Substitutions in a minibinder against the ferric uptake regulator

The target was a bacterial ferric uptake regulator of the Fur family.

Target sequence: MMQQAQKLRMTTQRQVILDELKRLKSHPTAGELCEIVRRRLPRISLGTVYRNLEILSRTGHIQKIDVAGVEMRFDGDTSDHYHVRCLGCGAVADLEMALSSQLELEANRQSDFQITGHRVEFVGLCPACQDKKSRH

Starting binder sequence: MDEEVREDIKEFIKYMKEDIKNNKLDFSELGKAKKTLKYILKDFEEFDNDKGEDLKEELKEILKLIEKLEQ

Predicted complex (target, then binder):
Amino acid sequence: MMQQAQKLRMTTQRQVILDELKRLKSHPTAGELCEIVRRRLPRISLGTVYRNLEILSRTGHIQKIDVAGVEMRFDGDTSDHYHVRCLGCGAVADLEMALSSQLELEANRQSDFQITGHRVEFVGLCPACQDKKSRH
Amino acid sequence: MDEEVREDIKEFIKYMKEDIKNNKLDFSELGKAKKTLKYILKDFEEFDNDKGEDLKEELKEILKLIEKLEQ
């Protein structure tokens, strides 16, 4: 482990939020997560969920999936990896592919900036949306 | 408001002020931060004690600043 998660006070609400997010592969929005968490903590507010997601993200326990023009989604897996978003339904999934430095290498050939990173949005159609397209 | 919630809100305010001070928020991030602040402020309608009023005012000031930056 390289590091990273800072030590953090774990309230009951925060622990439930973290546990649910680490279990889910769906990369939920705050609203979607709030509905899931309400099954265990019926009175939790969306404001509490947002606050805890911000703190968990800042302390390295989760990551934000922040795509311009798209509602923020959250991922309990803090490793660097790529995501794909479905253009039909908005679902986000992990991609099992290695991060590539080739983009920075090529960009450095094209620029006088010292380029140190990239962000990539993959887009496509999830299997369910592919099936809808096939069935006219 | 209990003391754990109060401490969490103080930490959130600290992080938000750091991001603004260091110009770390682009337009998309400013909009999402504004939405987050509005939901957190809505929780203060449910707090029935005076311990949170200082924090509520700090959050309102941050929201005004973000709205100005979005401008």

All structures and binding effects described here came from computation, not measurement.

Trial 1. For binding to the target, p.Asp8Thr was predicted to be harmful. In the starting design, Asp8 on the binder's first helix formed salt bridges with target Arg9, Arg14 and Arg51 and rested against Ile55. The threonine variant could not be placed reliably. Its branched, neutral side chain was probably a poor replacement for aspartate's polar bonds to these arginines.

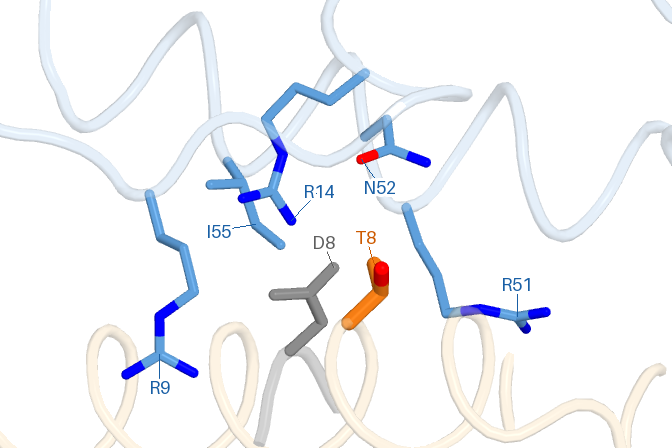
Binder p.Asp8Thr, with the old side chain in gray, the new one in orange, and target residues including Arg9, Arg14 and Arg51 in blue. Only one of the repeated predictions is pictured each time, with dashes for its possible hydrogen bonds; the discussion ignores those that don't recur across predictions.

Trial 2. Introducing p.Asp8Ala was predicted to lower binding sharply. No dependable bound arrangement emerged. Alanine's methyl group can form neither salt bridges nor hydrogen bonds, so it presumably left the target's arginine cluster without a partner at this position.

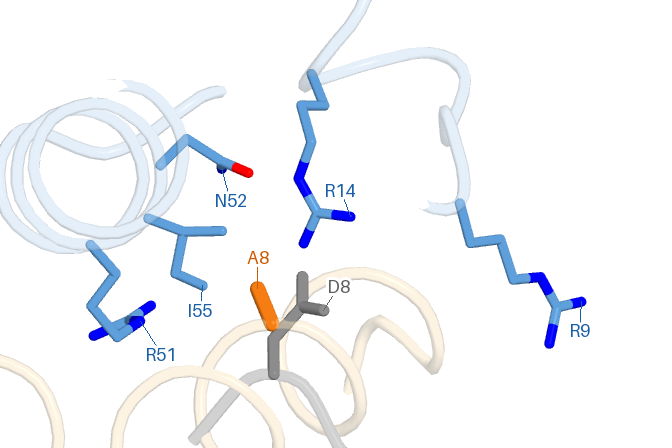
Binder p.Asp8Ala beside target Arg9, Arg14, Arg51, Asn52 and Ile55.

Trial 3. Compared with the running best, the binder carrying p.Asp8Met showed a large loss of predicted affinity. Its placement was again uncertain. Methionine has ample reach but is nonpolar, which suggested that filling the space beside the target's arginines could not replace polar bonding to them.

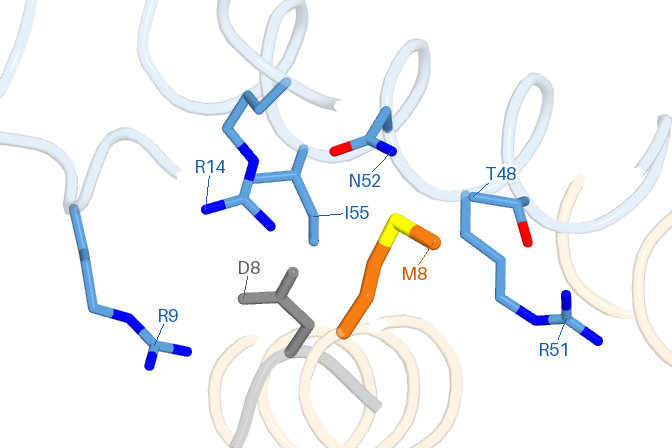
Binder p.Asp8Met among target residues including Arg9, Arg14, Thr48 and Arg51.

Trial 4. Relative to the running best, p.Tyr39His made the design a roughly equivalent binder in the predictions. Tyr39, on the binder's second helix, lay against target Leu46 and Tyr50, and histidine kept both contacts. Either flat ring apparently suited this surface. The substitution was not carried forward.

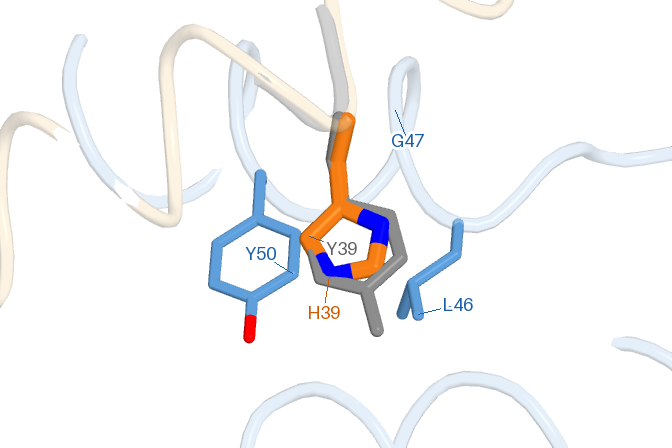
Binder p.Tyr39His with target Leu46, Gly47 and Tyr50.

Trial 5. For predicted binding, p.Ile40Leu was harmful. Ile40, on the binder's second helix, had fitted against target Gly47 and Arg51, whereas leucine's contacts could not be established. The two residues have the same size and similar hydrophobicity, so isoleucine's branching close to the backbone may have mattered for the fit.

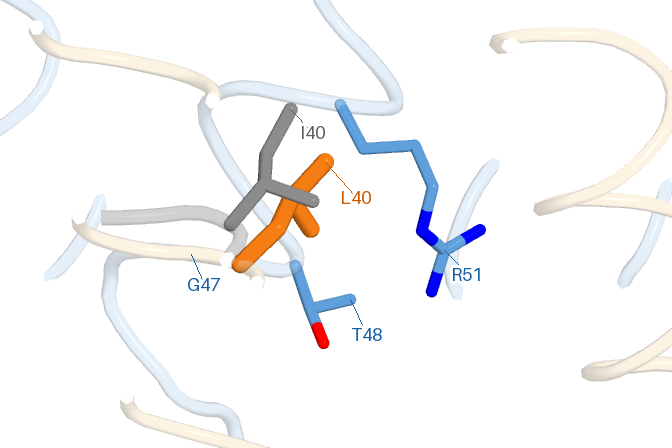
Binder p.Ile40Leu near target Gly47, Thr48 and Arg51.

Trial 6. Introducing p.Thr36Asn + p.Asp43Thr lowered computed binding. On the binder's second helix, Thr36 had touched target Tyr50, while Asp43 had hydrogen-bonded to target Ser45 and sat against Gly47. The variant gave no trustworthy complex. Either contact patch could have been disturbed, and the paired change did not reveal which.

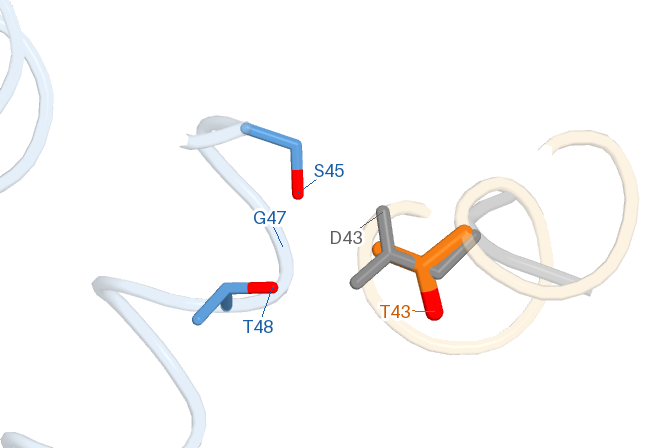
Binder p.Asp43Thr with target Ser45, Gly47 and Thr48.

Trial 7. In comparison to the running best, the binder carrying p.Tyr15Asp showed a loss of modelled affinity. Tyr15, on the binder's first helix, had leaned on target Arg58. Aspartate might seem a natural partner for arginine, but no reliable arrangement was found. The broad ring probably offered more than another acid, since binder Glu18 and Asp19 already paired with that arginine. The starting design remained the running best.

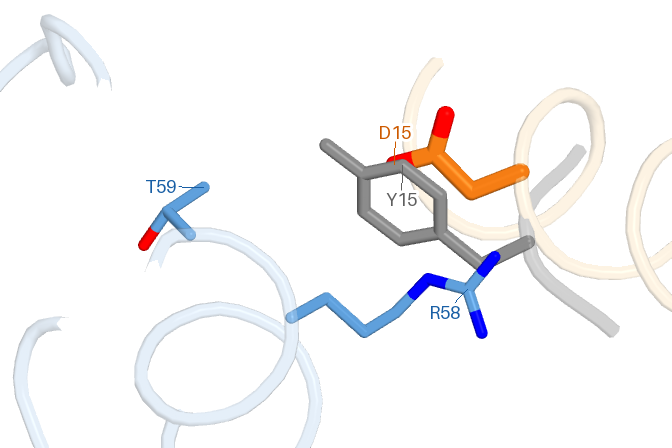
Binder p.Tyr15Asp beside target Arg58 and Thr59.

Trial 8. Relative to the running best, p.Glu11Lys + p.Phe12Tyr made the design a far better predicted binder. On the binder's first helix, Glu11 had only grazed target Leu8, Arg9 and Ile55, and Lys11 merely brushed Leu8. Binder Tyr12 lay against target Glu54, as phenylalanine had. The added hydroxyl may have suited this polar neighborhood, but the contacts did not explain so large a gain, and this trial alone could not credit either change. Both were carried forward.

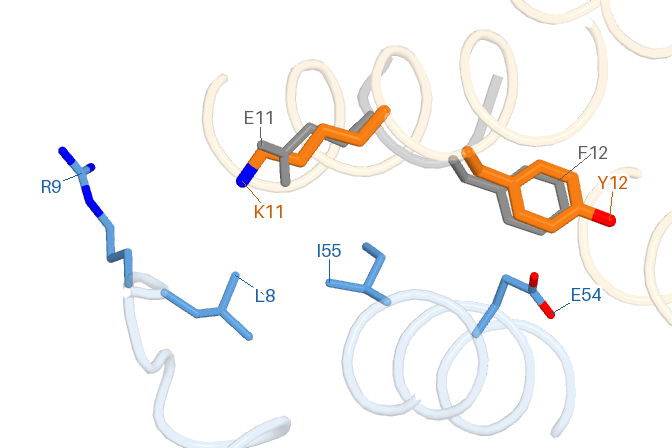
Binder p.Glu11Lys + p.Phe12Tyr with target Leu8, Arg9, Glu54 and Ile55.

Trial 9. For binding to the target, p.Ile40Gln was computed to be harmful. Glutamine kept isoleucine's contact with target Arg51, added a hydrogen bond to it and touched Gly47. Binder Ile9 and Tyr12 also gained contact with that arginine. However, binder Asp8 lost its salt bridge and packing with it, and binder Asp43 lost contact with target Gly47. The new hydrogen bond may therefore have come at the price of a more useful interaction. The binder kept Ile40.

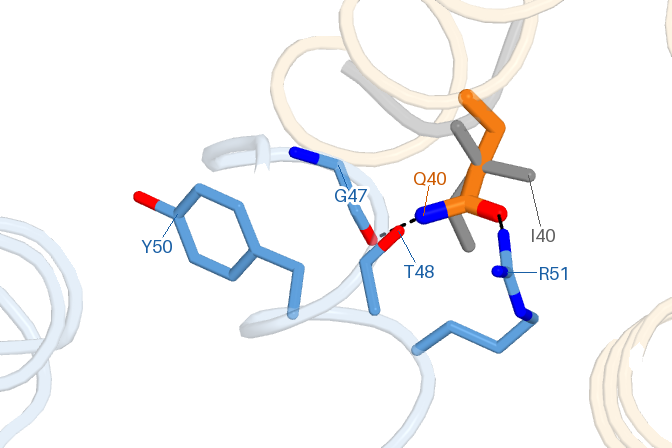
Binder p.Ile40Gln among target Gly47, Thr48, Tyr50 and Arg51.

Trial 10. Introducing p.Tyr12Arg + p.Tyr15Trp was predicted to lower binding greatly. Binder Tyr12 had contacted target Glu54, while binder Tyr15 had rested on target Ile55 and Arg58, with a backbone hydrogen bond to the latter. The variant's position was unresolved. The new arginine might have been repelled by nearby target arginines, or tryptophan might have been too bulky, but neither was tested alone.

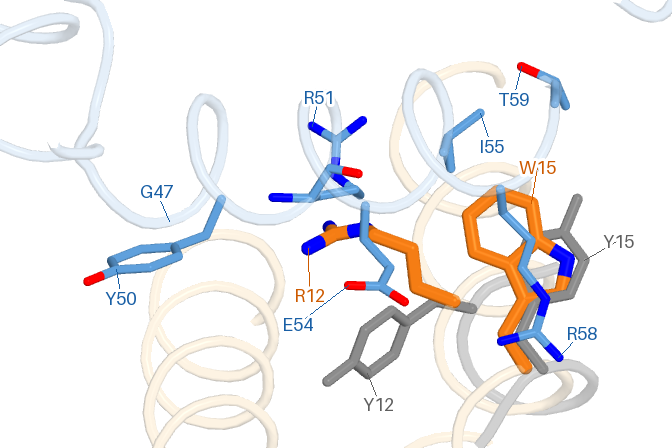
Binder p.Tyr12Arg + p.Tyr15Trp laid onto the earlier design's pose, near target Arg51, Glu54, Ile55 and Arg58.

Trial 11. Compared with the running best, the binder carrying p.Lys32Phe showed a gain in predicted affinity. Lys32, on the binder's second helix, had formed a salt bridge with target Asp66, hydrogen-bonded to the backbone of Val67 and Val70, and touched Met72. Phenylalanine instead nestled among target Ala30, Tyr50, Leu53, Glu54, Met72 and Phe74. Covering this largely hydrophobic patch probably outweighed the lost polar bonds. Elsewhere, binder Lys11, Tyr12 and Tyr15 gained packing with target Leu8, Ile55 and Thr59, respectively, and binder Glu29 no longer sat near the like charge of target Asp66. Binder Asp8 and Ser28 lost their respective contacts with target Ile55 and Ala68. This variant became the running best.

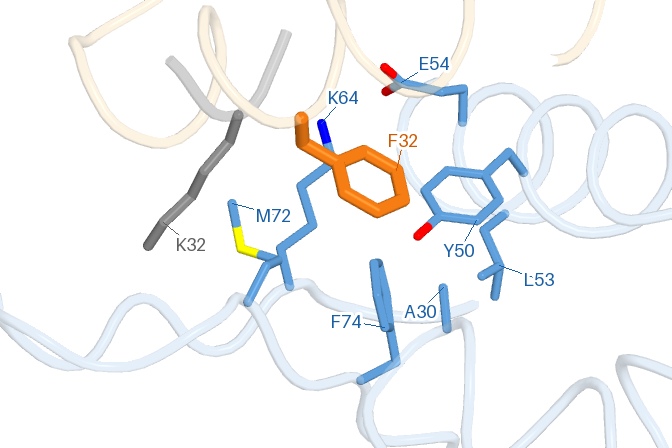
Binder p.Lys32Phe with target residues including Ala30, Tyr50, Leu53, Met72 and Phe74.

Trial 12. Relative to the running best, p.Tyr39His + p.Phe47Tyr gave an approximately equivalent binder in the computation. Histidine again preserved the contacts with target Leu46 and Tyr50. Binder position 47, in a loop, had no consistent contact with the target as either residue, which probably explained its tolerance. Binder Tyr15 gained packing with target Ile55, while binder Asp19 lost packing with target Arg58. Neither substitution was kept.

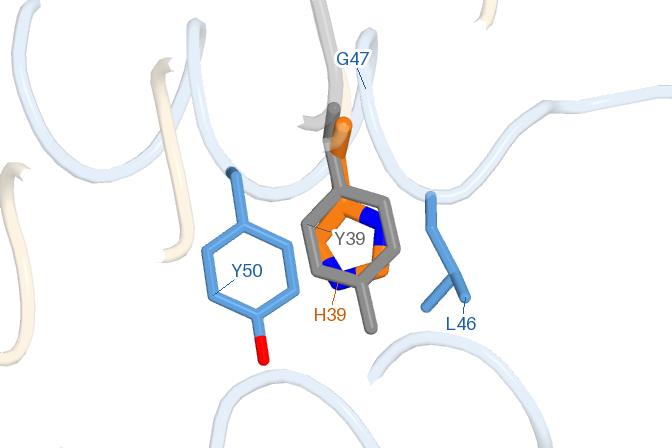
Binder p.Tyr39His next to target Leu46, Gly47 and Tyr50.

Trial 13. For predicted binding, p.Asp8Ser + p.Lys11Glu was essentially inconsequential. Binder Ser8 replaced aspartate's salt bridges to target Arg14 and Arg51 with hydrogen bonds and also lay against Arg51. Binder Glu11 gave up lysine's contact with target Leu8 for a salt bridge to Arg14. Position 8 thus appeared able to do without a charge when polar bonds survived, although the new glutamate or the improvements already adopted may have compensated. The pair was not carried forward.

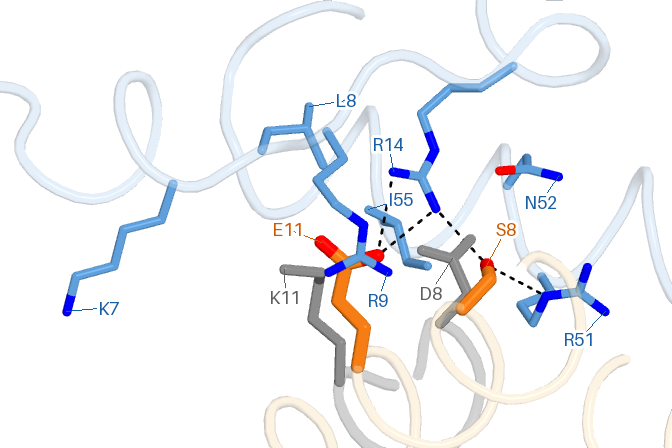
Binder p.Asp8Ser + p.Lys11Glu with target residues including Leu8, Arg9, Arg14 and Arg51.

Trial 14. Introducing p.Glu4Asp + p.Asp43Gln lowered modelled binding steeply. Glu4, early in the binder's first helix, had formed a salt bridge with target Arg9 and touched Thr11, and binder Asp43 had hydrogen-bonded to target Ser45. No convincing complex was obtained. The shorter acid may have fallen short of its partner, or the longer, neutral glutamine may have spoiled the hydrogen bond, but their effects could not be separated.

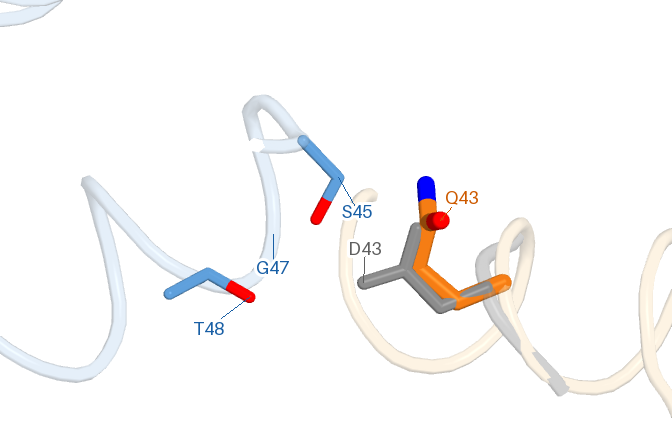
Binder p.Asp43Gln superimposed on the earlier design's pose, with target Ser45, Gly47 and Thr48.

Trial 15. In comparison to the running best, the binder carrying p.Phe32Lys + p.Ile40Asp showed a large loss of computed affinity. The pair removed both the ring lodged among target Tyr50, Leu53, Met72 and Phe74 and the isoleucine resting on target Arg51. The new contacts were uncertain. Undoing the gain of trial 11 probably contributed, and aspartate may have fitted poorly where leucine and glutamine had already fared worse, though its share was unknown.

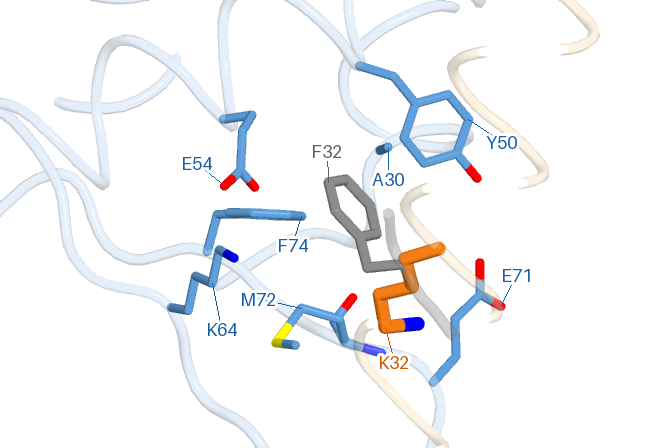
Binder p.Phe32Lys among target residues including Ala30, Tyr50, Glu54, Met72 and Phe74.

Trial 16. Relative to the running best, p.Lys11Glu left the design an about equivalent predicted binder. Glutamate traded lysine's contact with target Leu8 for a salt bridge to Arg14 and contact with Ile55. Binder Asp8 also gained a salt bridge to target Arg9, and binder Tyr15 reached target Ile55. That this reversal made so little difference suggested p.Phe12Tyr had supplied most of the gain in trial 8, although binder Phe32 had been added in between. Lys11 was retained.

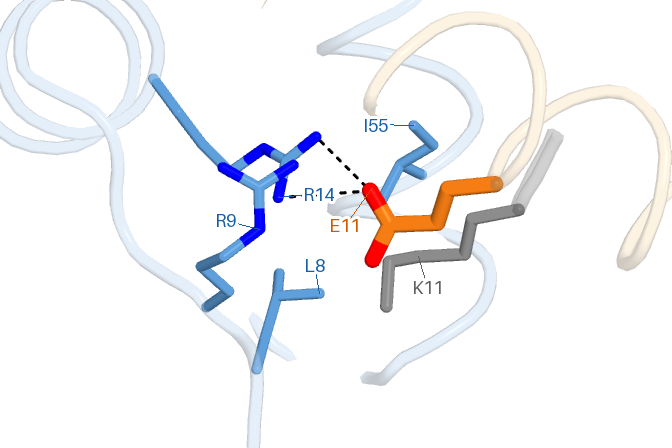
Binder p.Lys11Glu beside target Leu8, Arg9, Arg14 and Ile55.

The best design overall came from trial 11. It carried p.Glu11Lys + p.Phe12Tyr + p.Lys32Phe, had a confidently modelled interface, and was predicted to bind far better than the starting design.

Final binder sequence: MDEEVREDIKKYIKYMKEDIKNNKLDFSELGFAKKTLKYILKDFEEFDNDKGEDLKEELKEILKLIEKLEQ

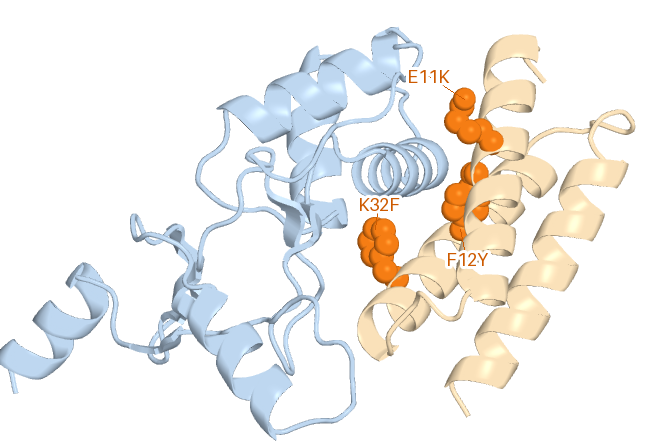
The whole final complex, with the target in pale blue, the binder in pale orange, and side chains that differ from the start as orange spheres.

On the binder's first helix, the predictions favored polar partners for the target's arginines, together with aromatic rings. Position 8 suited aspartate, which bridged target Arg14 and Arg51. Serine was tolerated alongside Glu11 in an improved design, whereas threonine and especially alanine and methionine were unfavorable in the starting one. Tyrosine was favored at position 12, against target Arg51, Glu54 and Ile55, and at position 15, against target Arg58 and Thr59, where aspartate did worse. Binder Glu4 paired with target Arg9, and binder Glu18 and Asp19 with target Arg58, though none of these acids was tested alone. Position 11 accepted either charge.

On the second helix, the predictions favored phenylalanine over lysine at position 32, to cover the patch around target Tyr50, Leu53, Met72 and Phe74. They favored isoleucine at position 40, beside target Arg51, while position 39 accepted tyrosine or histidine. Binder Thr36 and Asp43 looked worth keeping, on the evidence of paired substitutions only. The changes to avoid were nonpolar residues at position 8, loss of the rings at positions 15 and 32, and reshaping of position 40, even when the replacement added a hydrogen bond.